Fitting a two-helix minibinder to a RelE/ParE family toxin

A surface that mixes greasy side chains with charged ones poses a double problem. A binder has to cover the nonpolar groups closely while leaving the nearby charges either partnered or in water. The site here was of that kind, with tryptophan, leucine and methionine lying among arginines and acids. It belonged to a type II toxin-antitoxin system RelE/ParE family toxin from Actinomycetes, and the sequence may represent just one domain.

The target sequence was: MSDRYDLLVARPARRALTQELPIKIAMAVWELLDGALRNDPYRVGKPLRDPFVGQWVARRSSYRVRYRIDEDKHAVVVLDVRARADAYHPRRA

The starting binder, 84 residues long, was: MSEKEREIERLEEEAEKLKRKFMKSFREELKKVEKKVERLEKEEGEDPEDKEFNKGMRKFSKKMRKEWKKYKKAEKKLKKLKAQ

Backbone model:
Amino acid sequence: MSDRYDLLVARPARRALTQELPIKIAMAVWELLDGALRNDPYRVGKPLRDPFVGQWVARRSSYRVRYRIDEDKHAVVVLDVRARADAYHPRRA
Amino acid sequence: MSEKEREIERLEEEAEKLKRKFMKSFREELKKVEKKVERLEKEEGEDPEDKEFNKGMRKFSKKMRKEWKKYKKAEKKLKKLKAQ
């Protein structure tokens, strides 16, 4: 029996979701964060190496998510979200 | 103007209205959540504002999926009509 990880979203990632990303990408990112990422953060991405030990990246066709896993809090901390190059024409509207 | 052409114009207008509503709602609702969390972030640790952000985002996501579905339904109907 596993409890889903709590989700913590740092300010850069919140800004991306609310202001910077194309709407379809922001929706897809949120669905990943609140779904698969919370269910199994070790499986949805890959760990980074020095000097970023402890951080992870989940890549999808139109975006990537950088995060860390805080086992003491049983939480995933989303650090950054970016659209991938040439996937969309980034526009605020 | 034929009845088919009039129907296409009506569906195009409807789809555009739904898309604009979706985009406006998306930005407005997320800004409300972000502003509240920013205030808490200055005063406290991260835990309270993360829960409020997530709660707001879950409510927002549910609403946006419903609005997105309406837009996609209108767009699909428009594509079918144009293909006739």

All the structures and binding outcomes were predicted by computer, with no affinity measurements behind them.

At the start, Phe22, Met23, Phe26 and Leu30 on the binder's first helix lay against target Leu17, Thr18, Ile23, Ala26 and Met27. From its second helix, Phe53 met target Val9 and Arg14, Met57 and Ser61 met target Trp30, and Trp68 met target Met27. A script chose the replacements, and each step was built on and compared with the best design so far, called the reference.

The first step, F22M/N54H, ranked worse. Binder Phe22 had rested on target Ile23 and Met27, while binder Asn54 only grazed the strand residues Leu7 and Leu8. Trading a rigid ring for a flexible methionine may have loosened the packing, but the variant had no reliable pose, and the histidine could equally have been responsible.

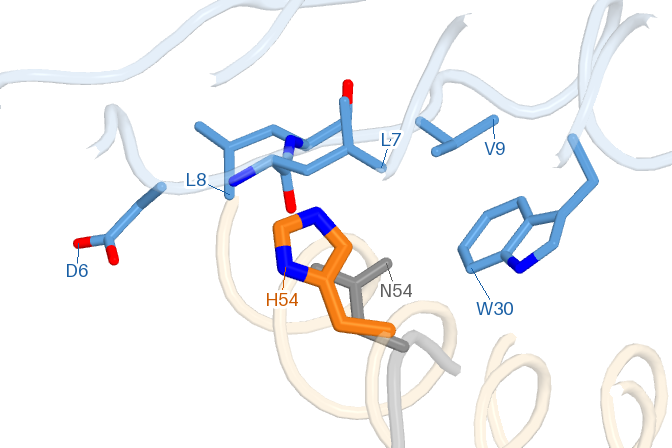
N54H laid onto the earlier design's pose near target Leu7, Leu8 and Val9, with the old side chain gray, the new one orange and target residues blue, as in all the close-ups. In every panel, a dashed line is a polar contact in that particular model; some don't hold up in repeat predictions, and the text doesn't count them.

E34A/F53Y left the ranking about level. Alanine could not keep the hydrogen bond from binder Glu34 to target Thr18, while tyrosine preserved the ring that had faced target Val9 and Arg14. The hydrogen bond may have been dispensable, though the complex was too uncertain to tell. The starting design remained the reference.

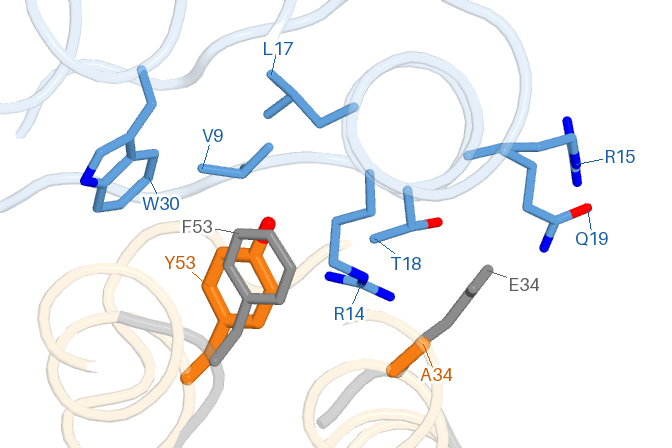
F53Y and E34A laid onto the earlier design's pose, near target Val9, Arg14, Thr18 and Gln19.

With V37M, the modelled interaction got stronger, and this variant became the reference. The position itself offered little explanation, since valine and methionine on the first helix both merely brushed target Arg14. The binder did shift, bringing its Phe26 onto target Met27 and its Glu34 against target Gln19, so the benefit may have come indirectly through a better seating of the helix.

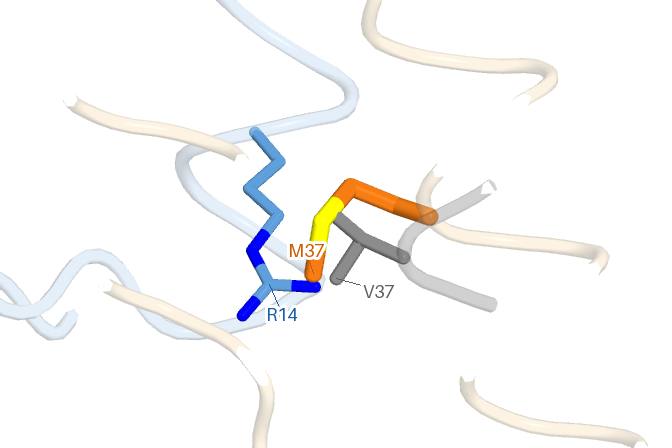
V37M beside target Arg14.

F60R ranked far worse and yielded no dependable pose. Binder Phe60, on the second helix, had no consistent contact with the target, so no lost contact accounted for this. A plausible inference was that the ring supported the binder's own packing or nonpolar face, where a charged arginine would be costly.

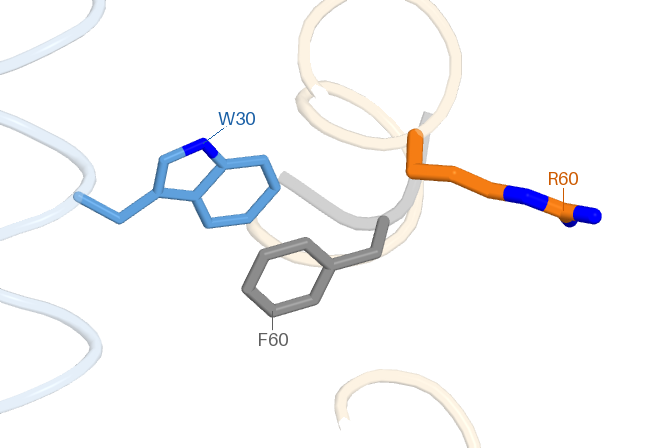
F60R near target Trp30.

E34H/F53I made no appreciable difference to the ranking and was not kept. Binder Glu34 had hydrogen-bonded to target Gln19, whereas histidine bonded to and lay against target Arg14. Binder Phe53 had covered target Val9, Arg14 and Leu17, but the smaller isoleucine hardly reached Arg14. In the shifted pose, binder Phe26 gained target Trp30, while binder Asp50 and Asn54 lost their links to target Arg14, Leu8 and Leu7. Gains and losses seemed to cancel.

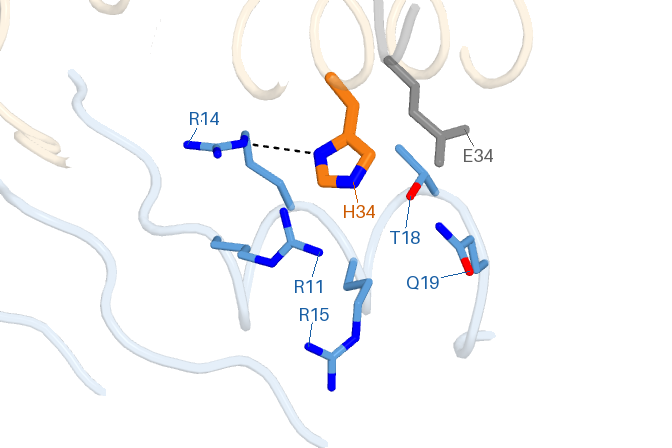
E34H among target Arg11, Arg14, Thr18 and Gln19.

The next step, R58Y, underperformed in silico. Binder Arg58, on the second helix, had formed a salt bridge with target Asp34, although it also sat near the like charge of target Arg38. A neutral tyrosine would remove both attraction and repulsion. The attraction may have mattered more, but there was no trustworthy pose to confirm it.

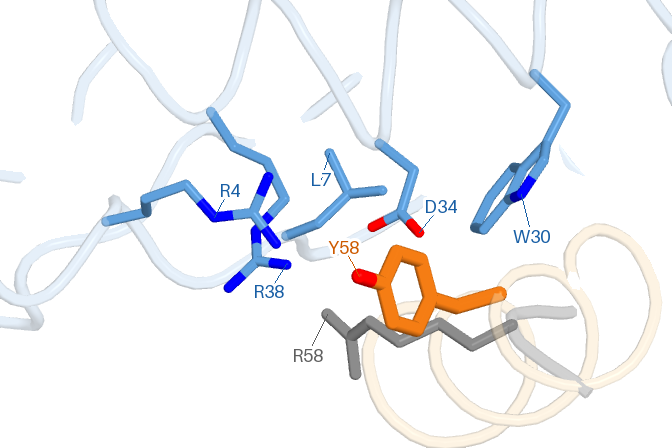
R58Y laid onto the earlier design's pose, near target Trp30, Asp34 and Arg38.

The modelled interface deteriorated with F53D, which also lacked a credible pose. The binder's phenylalanine had lain on target Val9, Arg14 and Leu17. An acid might seem a natural partner for that arginine, but aspartate would also put a charge against two hydrocarbon side chains. Since variants carrying tyrosine or isoleucine had held level, the position appeared to need nonpolar bulk more than one particular ring.

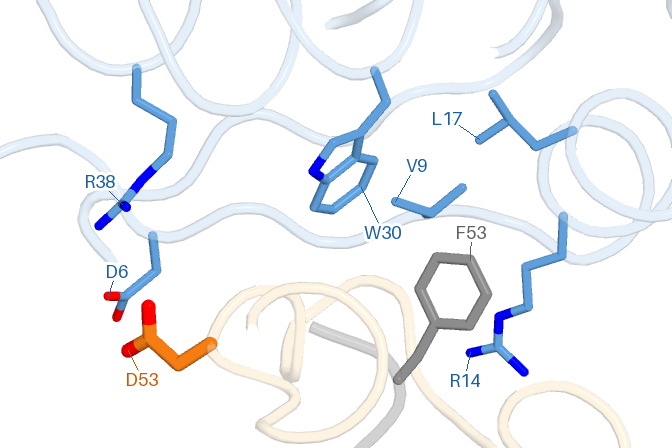
F53D laid onto the earlier design's pose, near target Val9, Arg14 and Leu17.

K17R/M57F/E75D/K82E outperformed the reference in silico and took its place, with all four replacements carried forward. Binder positions 17, 75 and 82 had no lasting target contact before or after. At position 57, methionine had touched target Trp30, whereas phenylalanine settled on target Leu7, Val9 and Leu17, a nonpolar cluster well suited to a ring. As the pose moved, binder Phe22 and Phe26 took up Trp30, and the salt bridge from binder Arg58 was lost. Phe57 was the likeliest contributor, but it was never tested alone.

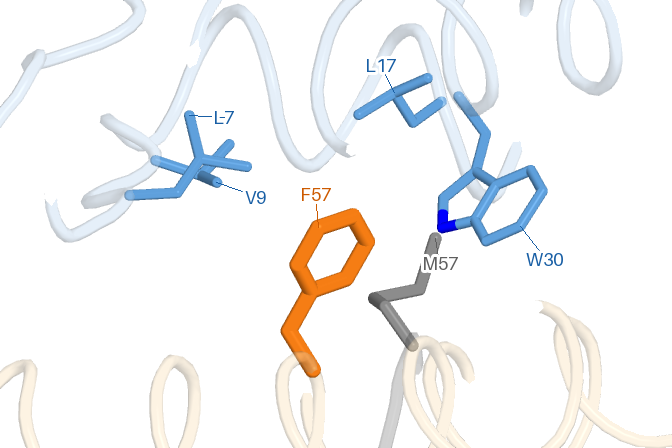
M57F with target Leu7, Val9, Leu17 and Trp30.

N54D ranked about the same, so asparagine stayed. Binder Asn54 had leaned on target Leu8 and hydrogen-bonded to the backbone of Val9, while aspartate only skimmed that strand. An amide can donate a hydrogen bond and a carboxylate ordinarily cannot, yet the looser contact carried no evident penalty.

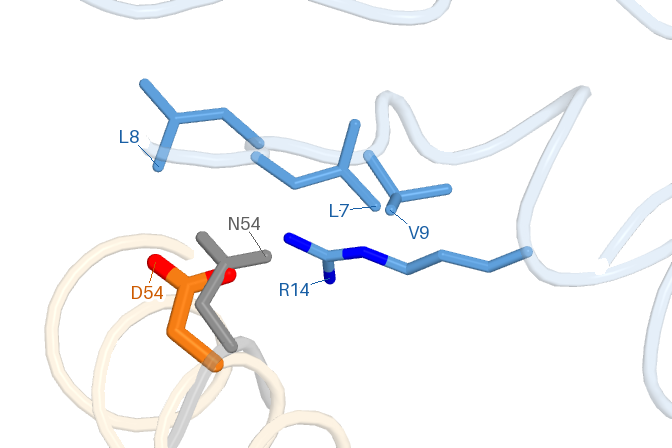
N54D alongside target Leu7, Leu8 and Val9.

E34D/D47E/F57L/R65E ranked far worse, with no well-defined complex. Binder Glu34 had touched target Thr18 and Gln19, and the loop residue Asp47 had been at the fringe of target Arg11 and Arg14. Leucine at binder position 57 offered less surface to the Leu7, Val9 and Leu17 cluster. Binder Arg65 had lain on target Trp30 and paired with target Asp34, which a glutamate would repel. These last two changes were plausible causes, though their effects could not be separated.

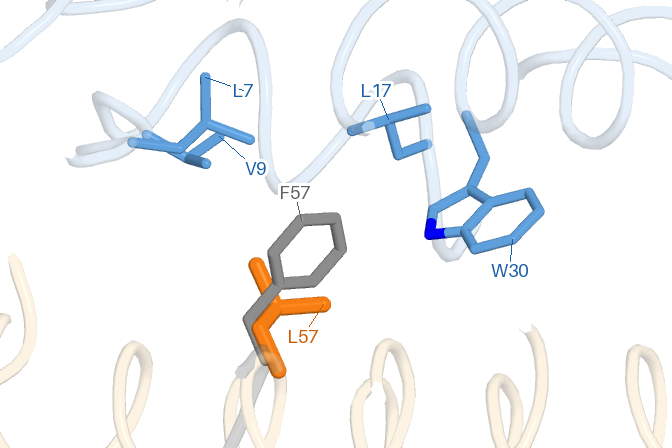
F57L laid onto the earlier design's pose, among target Leu7, Val9, Leu17 and Trp30.

The modelled interface improved with V33Y/E34D, giving a new reference. Binder Val33 had scarcely reached target Thr18, but the larger tyrosine lay against both Thr18 and Arg14. Binder Asp34 formed a salt bridge to target Arg14 and hydrogen bonds to Thr18 and Gln19, where glutamate had simply rested on the latter two. Binder Glu38 and Glu41 also paired with Arg14, while Phe53 and Phe57 gave up some packing. A ring beside a short acid apparently suited this polar stretch of target helix, and the credit belonged to the pair.

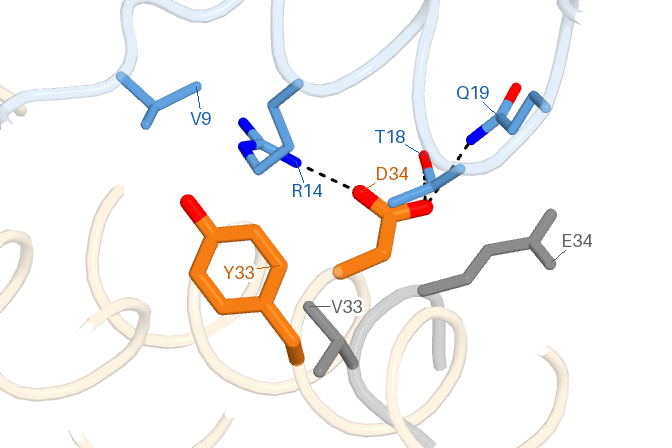
E34D and V33Y with target Val9, Arg14, Thr18 and Gln19.

M64N underperformed by a wide margin in silico and could not be placed reliably on the target. Binder Met64, on the second helix, had pressed against target Trp30. Methionine can mould itself to an indole ring, whereas asparagine is shorter, polar and less favorable in a helix. As a lone replacement, it gave good evidence that the model depended on this side chain.

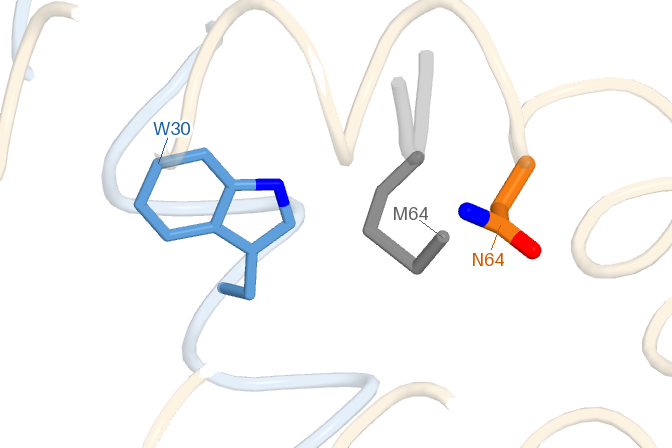
M64N next to target Trp30.

K19E/M64N likewise ranked far worse, again without a settled pose. Binder Lys19, on the first helix, had no regular partner on the target. Losing the methionine against target Trp30 was probably enough to explain the result, so the step said little about the charge reversal.

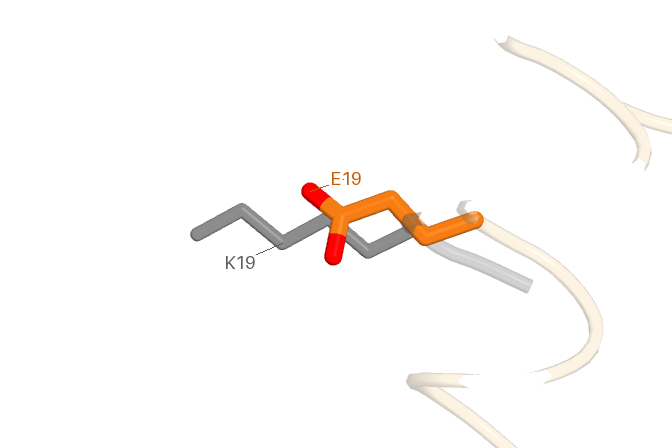
K19E laid onto the earlier design's pose, with no target residue close enough to be drawn.

With E38D/F60Y, the modelled interaction got much weaker. Binder Glu38 had paired with target Arg14, and aspartate paired with both Arg11 and Arg14. However, binder Phe60, which by now lay on target Trp30, became a tyrosine that made only glancing contact. Binder Phe22 also lost Trp30, and binder Asp34 lost target Thr18. The added hydroxyl may have disturbed the packing around the tryptophan. Whichever replacement was responsible, the extra salt bridge did not compensate.

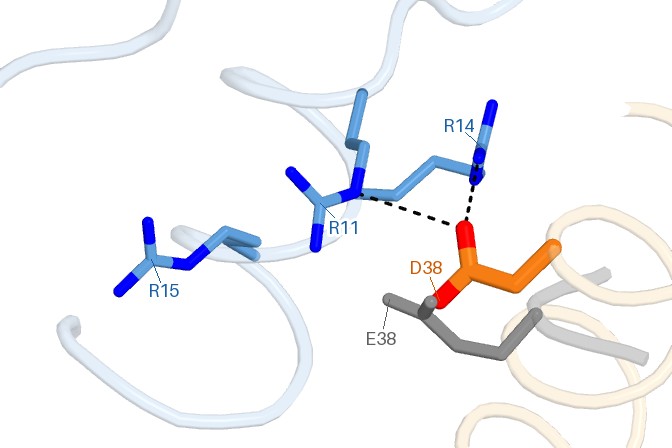
E38D near target Arg11, Arg14 and Arg15.

L30I/E38D/E49R/R65I ranked far below the reference and gave no convincing pose. Binder Leu30 had covered target Leu17 and Thr18, and a branched isoleucine might have fitted differently. Position 38 kept its charge on a shorter chain. The binder's loop residue Glu49 had paired with target Arg68, which an arginine would repel, and isoleucine could not preserve the bridge from binder Arg65 to target Asp34. Any of these could have contributed.

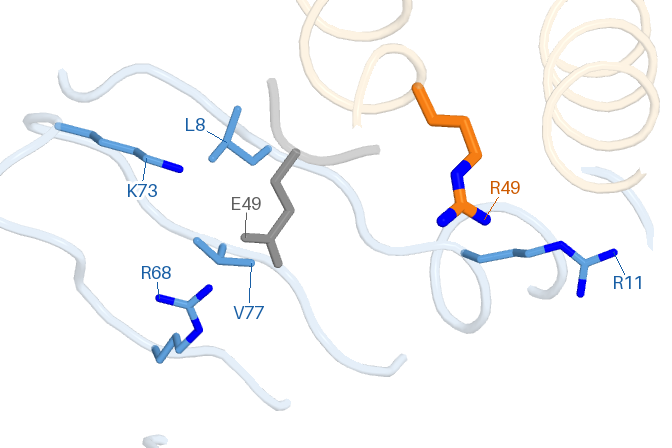
E49R laid onto the earlier design's pose, near target Arg11, Arg68 and Lys73.

M23A/E38Q ranked better and became the reference. Alanine at binder position 23 still touched target Met27, as methionine had. Binder Gln38 gave up the salt bridge to target Arg14 and only approached Gln19, and the bridges from binder Asp34 and Glu49 disappeared too. Meanwhile, binder Phe53 regained target Arg14, Phe57 regained target Leu17, and Asn54 bonded again to the backbone of target Val9. Together, the replacements may have let the second helix seat more snugly, which seemed to outweigh the lost ion pairs.

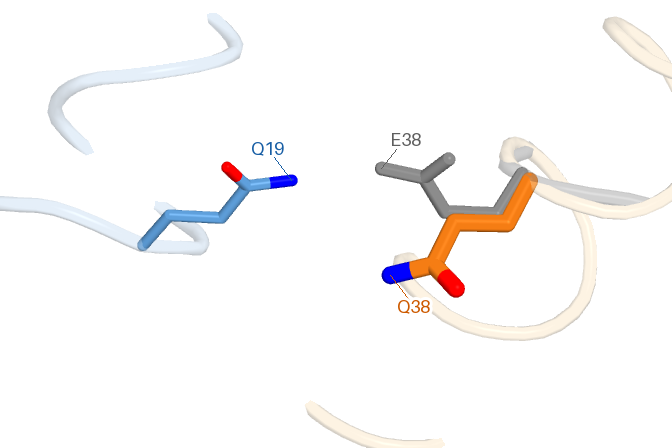
E38Q near target Gln19, with the old binder laid onto the new pose.

The modelled interface deteriorated sharply with L30M/Y33W/D34S/N54Y. Binder Met30 added target Leu17 to its contact with Thr18, but Trp33 left Thr18 for target Val9 and Arg14. Ser34 lost the hydrogen bond to target Gln19 and barely reached Thr18. Binder Tyr54 lay on target Asp6 and Leu8 without the backbone bond to Val9, and binder Phe53 lost target Arg14. Larger side chains apparently could not replace well-placed polar contacts, though no single replacement could be blamed.

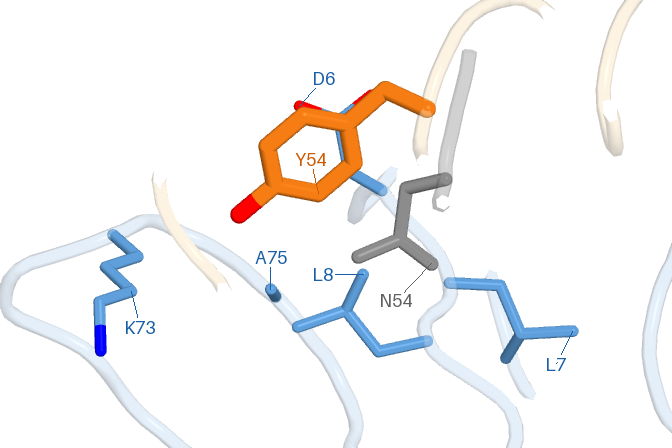
N54Y near target Asp6, Leu7 and Leu8, with the old binder laid onto the new pose.

E12D/K19E ranked far worse. Binder position 12 stayed clear of the target, while binder Glu19 gained a salt bridge to target Lys24. The pose shifted and some new contacts formed, but binder Tyr33 lost target Thr18, Asp34 lost target Gln19, and Phe53 lost target Arg14. The new ion pair may have drawn the binder out of register, or aspartate may have weakened the first helix. The contacts did not settle which.

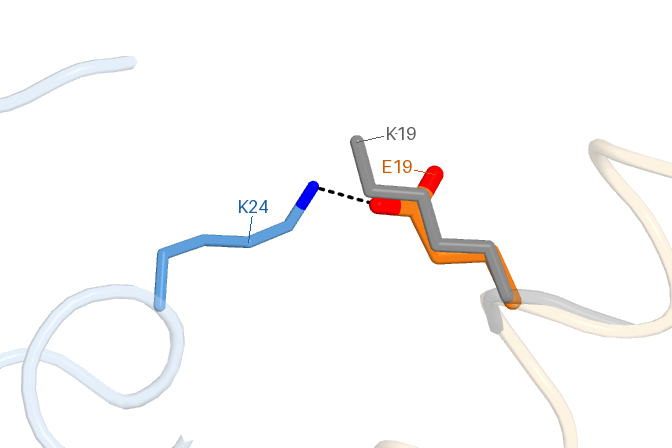
K19E near target Lys24, with the old binder laid onto the new pose.

The best design overall was therefore the one reached with M23A/E38Q, carrying K17R/M23A/V33Y/E34D/V37M/E38Q/M57F/E75D/K82E relative to the start. It ranked far better than the starting binder, and its interface was predicted with confidence.

Its sequence was: MSEKEREIERLEEEAERLKRKFAKSFREELKKYDKKMQRLEKEEGEDPEDKEFNKGFRKFSKKMRKEWKKYKKADKKLKKLEAQ

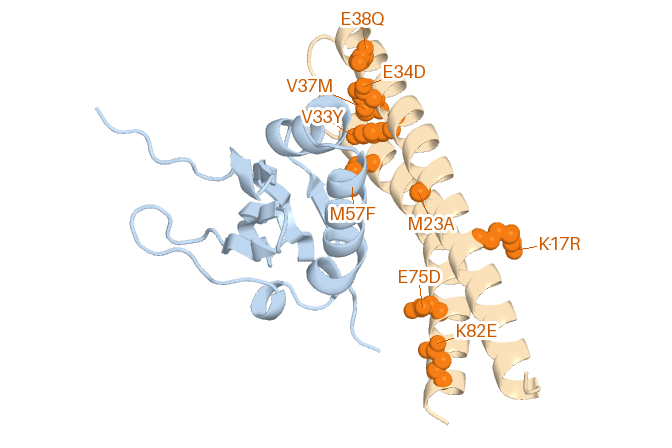
The whole final complex, with the target pale blue, the binder pale orange and the side chains that differ from the start shown as orange spheres.

The predictions favored a binder that surrounded target Trp30 with aromatic and other nonpolar side chains, here Phe22, Phe26, Phe60, Met64 and Trp68, assisted by a hydrogen bond from Ser61. Binder Phe22 and Phe26 also covered target Met27, where a small alanine sufficed at position 23. The favored designs put phenylalanine at binder position 57 against target Leu7, Val9 and Leu17, with nonpolar bulk at 53 and methionine at 37. Around target Thr18 and Gln19, they used Leu30, Tyr33 and Asp34. Binder Asn54 met the target strand's backbone, although aspartate did about as well, while binder Asp50 paired with target Arg14 and binder Arg65 with target Asp34.

The clearest things to avoid, by these predictions, were charge at binder positions 53 and 60 and a short polar side chain at 64. Replacing Arg58 with tyrosine also hurt while it had a salt bridge, and variants lacking Arg65 fared badly, though always alongside other changes. Extra ion pairs were no guarantee of a better rank, and the models generally favored keeping the nonpolar patches covered and the polar contacts in register.